# A nanobody interface on a DUF1499 protein

The target was a DUF1499 domain-containing protein from Gammaproteobacteria. Its site combined leucine-rich loops, part of a β-sheet and the polar face of a helix.

Target sequence: MPLLKLAGPRPKSLGVDDGQLARCPRAPKCVSSQATSRRHAIAPLPMRGSVQASMQRLVDLLLEWPEAELITEQPGYLHAEFTTSLLGFVDDVEFAPAPNENVIHVRSCSRLGYSDLGTNRSRVESIRDAYINTD

Starting nanobody (VHH): EVQLVESGGRLVRTGGSLRLSCAASGFTFTILEMGWFRQAPGKEREVVAAISWFADITWHADFVKGRFTISRDNAKNTVYLQMNSLKPEDTAVYYCAAETITPGGHYRLYWGQGTQVTVSS

All structures and binding outcomes here were computed predictions, with no measurements behind them. Numbering is sequential along each chain and follows no antibody scheme. Each candidate was made by editing the best binder so far, called the reference.

## CDR1, CDR2 and the target's central strand

The first candidate combined T30I and A55V. In CDR1, T30 had rested against target L117, while A55 in CDR2 had grazed target G113. The change seemed to do little to predicted binding and was not kept. V55 packed against target F89 and G113, but I30 only skimmed target L117–T119, and binder H106 lost contact with target E67. Gains and losses may have cancelled.

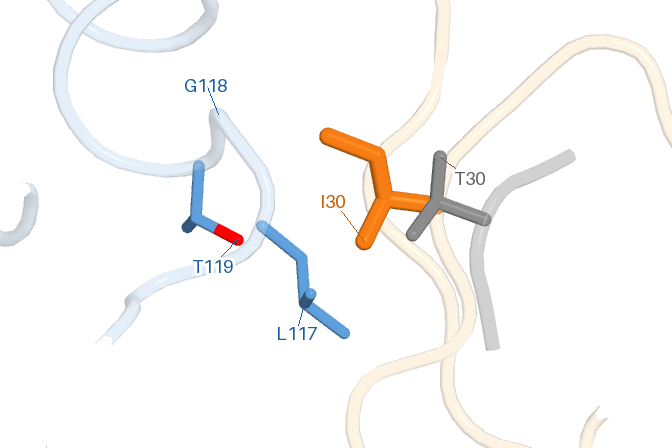
T30I beside target L117, G118 and T119, with the old side chain gray, the new one orange and target residues blue. Each close-up shows one of several predicted models, with close polar atoms joined by dashes; the text counts only contacts that most of the models share.

Next came F54V and Y107R. F54 in CDR2 had lain against target L117. Y107 in CDR3 had packed against target E67, T83 and T84, hydrogen bonding to R123 and, through its own backbone, to E67. With these edits built in, the target was predicted to find the binder a far looser partner, and both were dropped. No reliable bound arrangement emerged, so contacts could not explain the result. An arginine might be repelled by target R123, though F54V could also have contributed.

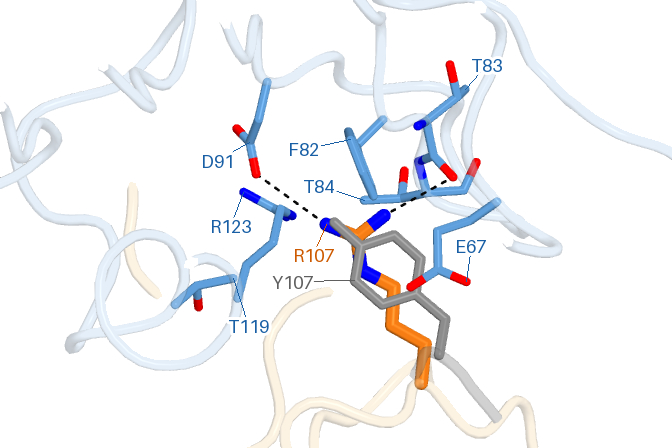
Y107R among target residues including E67, T83, T84 and R123.

Another candidate carried T30I, F54G and G104S. Binder T30 and F54 had both touched target L117, and the backbone of G104 in CDR3 had hydrogen bonded to target S126. When these edits entered the reference, predicted binding improved, and all three were carried forward. The new residues made only glancing contacts, but binder L32 now met target T84, and binder I101 met target R123. The loops may have settled differently, though no single edit could be credited.

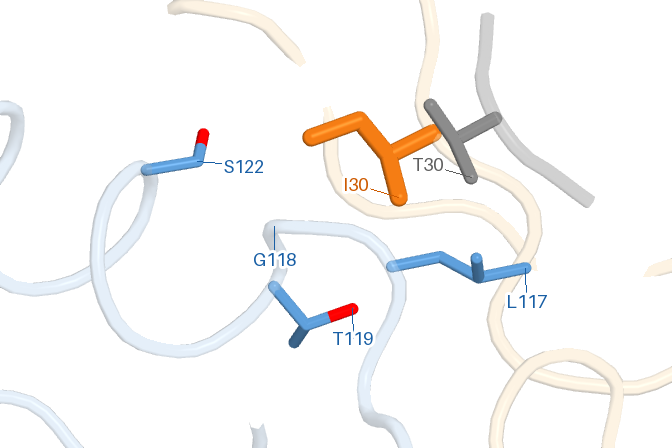
T30I with target L117, G118, T119 and S122.

E33D in CDR1 was paired with the reversion S104G. E33 had packed against target T84, L86 and L87, hydrogen bonding to T84 and the backbone of S85–L87. S104 had brushed target W65 and S126. All told, the variant was predicted to bind far more weakly and was discarded. D33 still touched the leucines but made none of those hydrogen bonds, while G104 kept the same light contacts as serine. Aspartate is one methylene shorter than glutamate, so its carboxylate probably fell short of the target backbone.

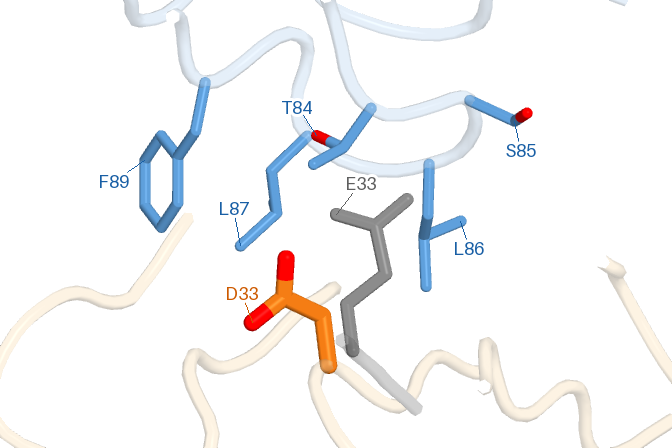
E33D beside target T84–L87 and F89.

## CDR3 and the target helix

P103T, G105K and Y107K all fell in CDR3. The backbones of P103 and G105 had hydrogen bonded to target S126, with G105 also reaching target W65, and Y107 had bridged target E67 and R123. The change seemed to hurt predicted binding badly, so the reference stood. Neither lysine held a stable contact, T103 only grazed target S126, and binder H106 let go of target E67. Replacing proline and glycine may have reshaped the turn, while lysine could not supply the tyrosine's flat ring.

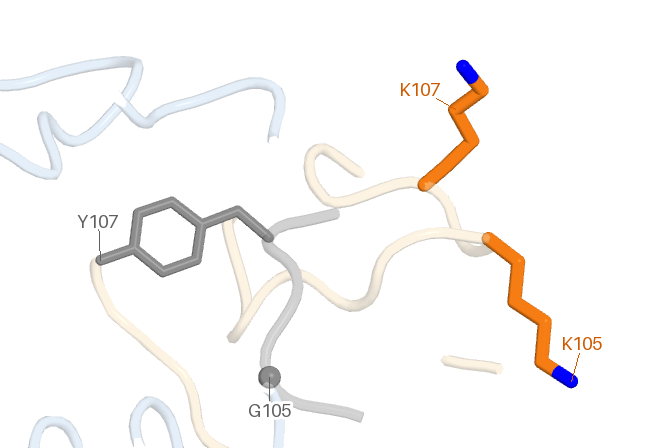
Y107K and G105K, with the old binder laid onto the new pose.

The next candidate joined I51W in CDR2 to I101Y in CDR3. I51 had scarcely reached target L87, and I101 had leaned on target R123. The target was expected to find this binder a looser partner, and neither edit was kept. Y101 spread over target T119, S122 and R123 and hydrogen bonded to the R123 backbone, yet binder L32 lost target T84. W51 gained nothing. Either large ring could have displaced neighbouring residues, outweighing the added contacts.

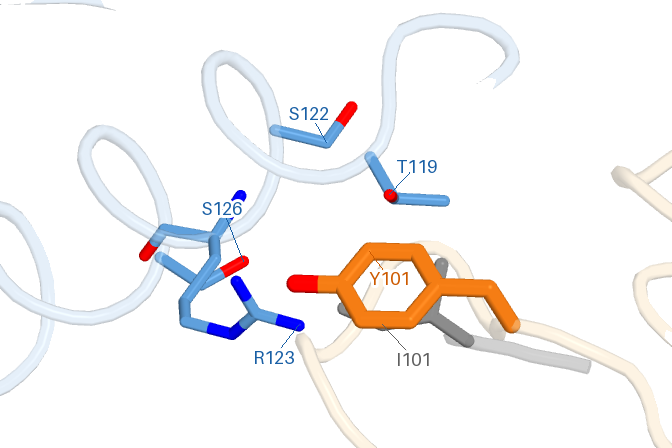
I101Y against target T119, S122, R123 and S126.

T58S was then tried with I101M. T58 in CDR2 had made no lasting target contact, while I101 had rested on target R123. Once these edits were introduced, modelled binding improved, and the candidate became the reference. M101 lay along target T119, S122 and R123, binder H106 gained a hydrogen bond to target W65, and S58 stayed off the interface. Flexible methionine plausibly fitted the helix without dislodging binder L32, although its effect was not separated from that of T58S.

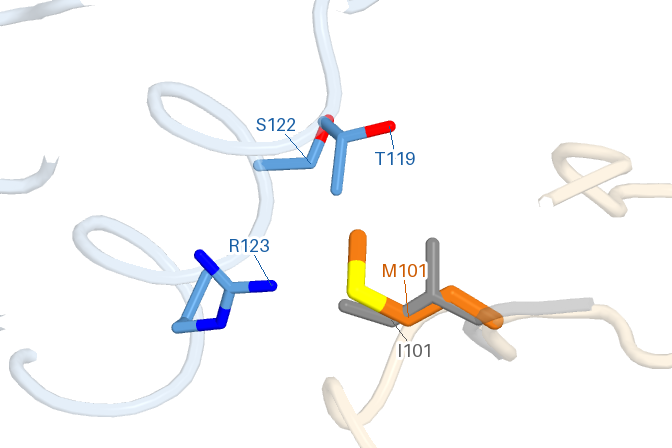
I101M against target T119, S122 and R123.

G105K returned alongside Y107E. The G105 backbone had bonded to target S126, and Y107 had engaged target E67, T83, T84 and R123. Overall, the variant was computed to bind far more weakly and was set aside. E107 found no stable partner, K105 only brushed target E64 and P66, and binder P103 and H106 lost target S126 and W65, respectively. A new salt bridge from binder R108 to target E67 did not compensate. Losing the ring and placing an acid near target E67 probably unseated CDR3.

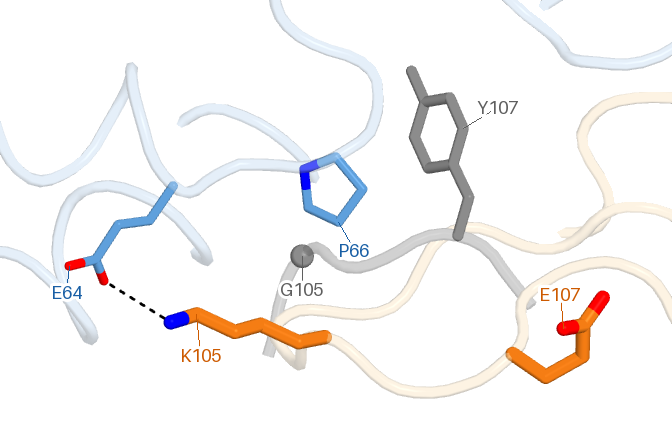
Y107E and G105K near target E64 and P66, with the old binder laid onto the new pose.

## The base of CDR2 and the CDR3 turn

Another candidate paired I51F with G105K. I51 had lightly touched target L87, and G105 had made its backbone bond to target S126. The change seemed to hurt predicted binding and was not retained. F51 remained marginal, K105 lost that bond, and hydrogen bonds from binder E33 to the target S85 backbone and binder H106 to target E67 disappeared. The turn may favor glycine's backbone freedom, or the bulkier F51 may have shifted its neighbours.

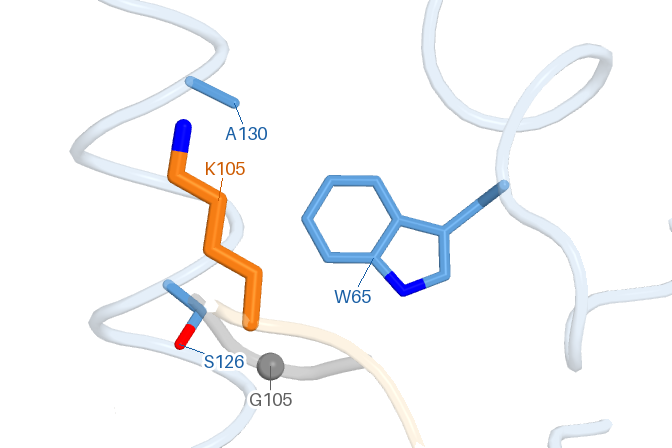
G105K near target W65, S126 and A130.

I51N and S52G altered adjacent CDR2 residues. I51 had skimmed target L87, while S52 had sat against target F89. With these edits, the target was predicted to find the binder an essentially unchanged partner, and the reference stayed. Both new residues touched the target only lightly, but binder A55 formed a backbone-to-backbone hydrogen bond with target S115, perhaps offsetting the lost packing.

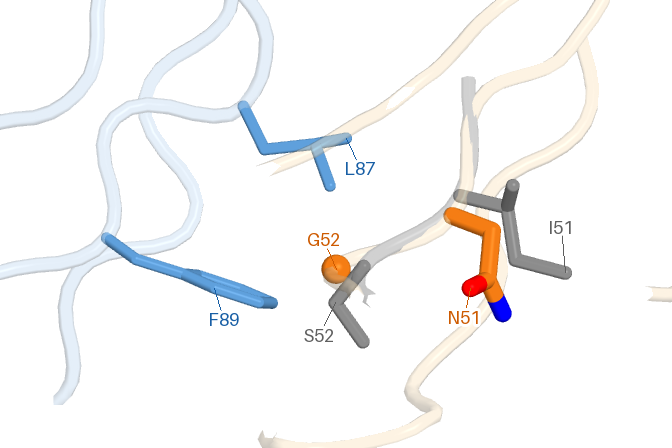
S52G and I51N beside target L87 and F89.

I51L, G105R and Y107F came together. I51 had grazed target L87, G105 had bonded to target S126, and Y107 had spanned target E67, T83, T84 and R123. When these edits were introduced, computed binding weakened greatly, and none was kept. F107 still packed against target E67 and T84 but lost both hydrogen bonds. R105 traded target S126 for W65 and A130, L51 changed little, and binder L32 and H106 lost target T84 and E67, respectively. The tyrosine hydroxyl probably mattered, though the simultaneous loss of G105 prevented a clean test.

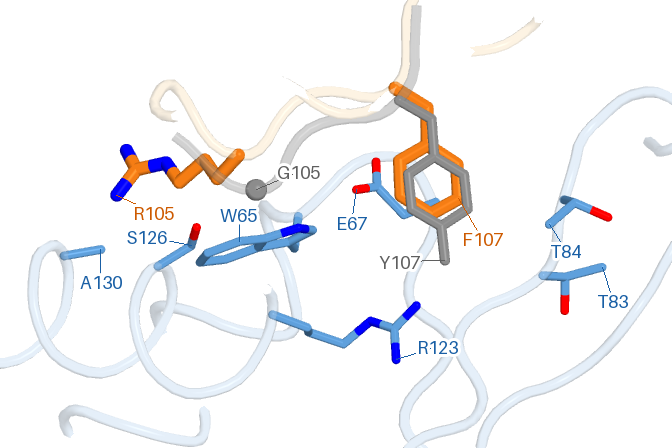
Y107F and G105R among target residues including W65, E67, T84, R123 and S126.

## Around the rim of the site

F29G in CDR1 and T100I in CDR3 replaced residues that had held no steady contact with the target. Taken together, they gave a variant predicted to bind more strongly, which became the reference. Neither new residue engaged the target, and binder H106 lost its packing against target E67 while keeping the hydrogen bond. The contacts did not explain the gain.

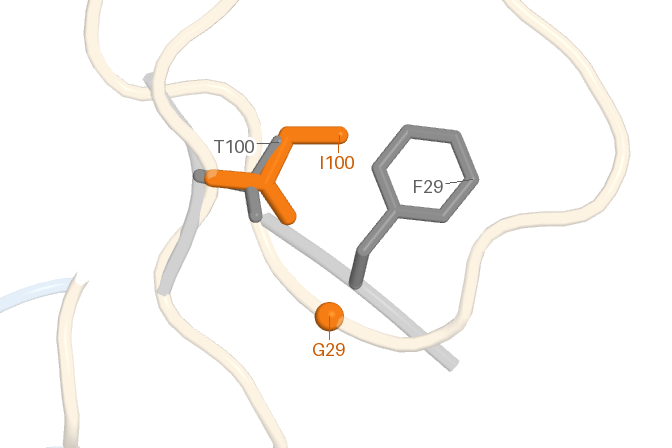
F29G and T100I in the binder.

G105N and H106W followed in CDR3. G105 had bonded to target S126, while H106 had packed against target W65 and hydrogen bonded to W65 and E67. The change seemed to hurt modelled binding and was dropped. N105 had no lasting contact, and W106 lay against target W65 and P66 without the hydrogen bonds. This again suggested a turn suited to glycine, though the larger ring may have contributed.

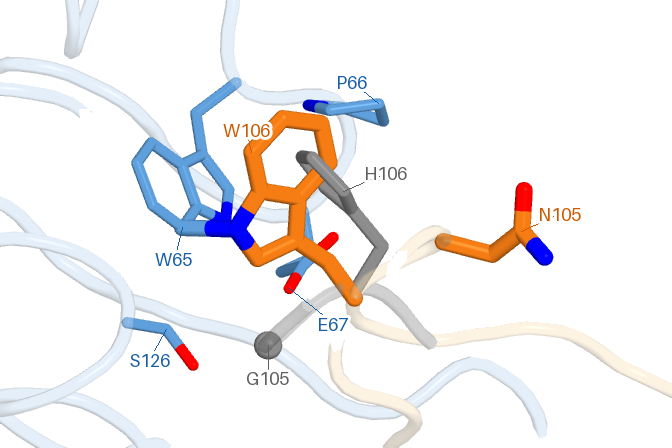
H106W and G105N with target W65, P66, E67 and S126.

A55I in CDR2 was combined with P103N in CDR3. A55 had packed against target F89, and the P103 backbone had bonded to target S126. The target was expected to find this binder much the same partner, so the reference remained. I55 additionally reached target L112 and G113, but binder I57 lost L112. N103 lost its hydrogen bond, as did binder H106 with target E67. The extra hydrophobic contact may simply have balanced these losses.

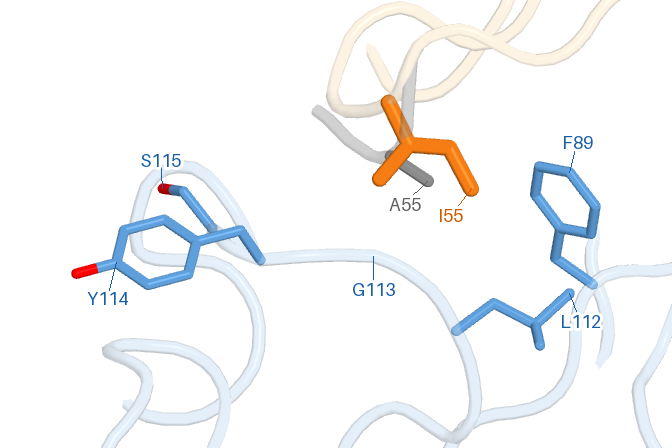
A55I beside target F89 and L112–S115.

A further candidate carried L32F in CDR1 and G54S in CDR2. L32 had nestled against target T84 and T119, and G54 had brushed target S115 and L117. When the edits entered the reference, predicted binding weakened, and both were discarded. F32 kept the same partners and S54 packed against target L117, while binder W59 lost target L6. The contacts offered little explanation, though added bulk might have tilted the binder.

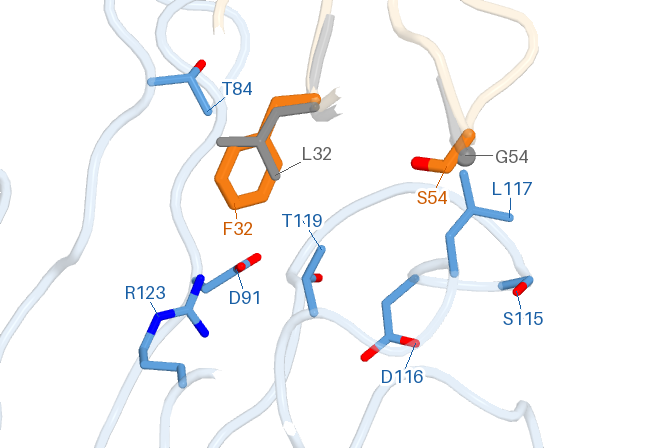
L32F and G54S among target residues including T84, S115, L117 and T119.

I57F in CDR2 was tried with H106Y in CDR3. I57 had touched target F89 and L112, and H106 had hydrogen bonded to target W65 and E67. All told, the variant was predicted to bind about as well as the reference and was not adopted. F57 kept both partners, while Y106 packed against target W65 and P66 without the hydrogen bonds. Both positions appeared to tolerate a different side chain that preserved packing.

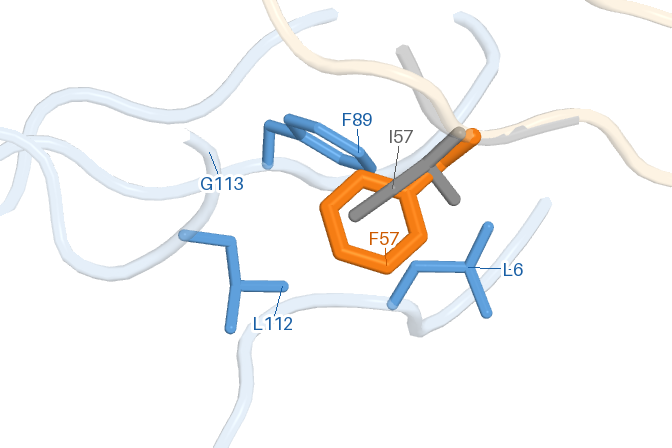
I57F with target L6, F89, L112 and G113.

## The whole interface

The best design carried F29G, T30I, F54G, T58S, T100I, I101M and G104S, and was predicted to bind far better than the starting nanobody.

Final sequence: EVQLVESGGRLVRTGGSLRLSCAASGFTGIILEMGWFRQAPGKEREVVAAISWGADISWHADFVKGRFTISRDNAKNTVYLQMNSLKPEDTAVYYCAAEIMTPSGHYRLYWGQGTQVTVSS

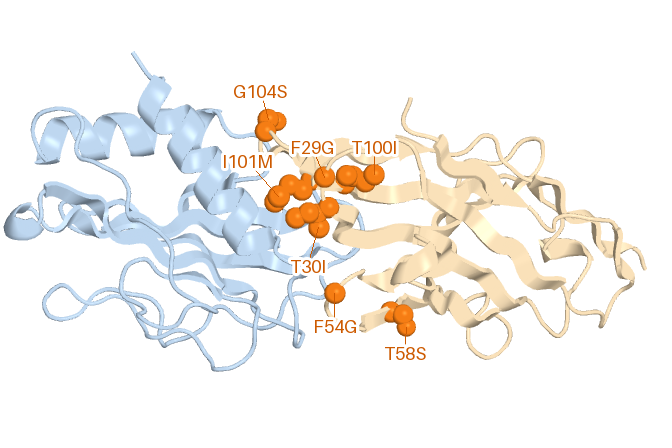
The final complex, with the target pale blue, the binder pale orange and side chains that differ from the start as orange spheres.

The predictions favored two polar anchors on the binder: E33, long enough to reach the target's S85–L87 backbone, and Y107, whose ring covered target T83 and T84 while it hydrogen bonded to E67 and R123. Every candidate that replaced either fared far worse, although each carried other edits. Every candidate that replaced binder G105, whose backbone met target S126, also lost ground.

Around these positions, the predictions favored hydrophobic packing: flexible M101 along the target helix, L32 against target T84 and T119, and binder F37, V47, A50, W59 and L109 against the target's leucines. Binder positions 52, 55, 57, 103 and 106 each tolerated some change. The predictions argued against shortening E33, putting a charge at 107 or adding a side chain at 105, and more tentatively against aromatic rings at 32, 51 and 101. Extra contacts alone were a poor guide to predicted affinity.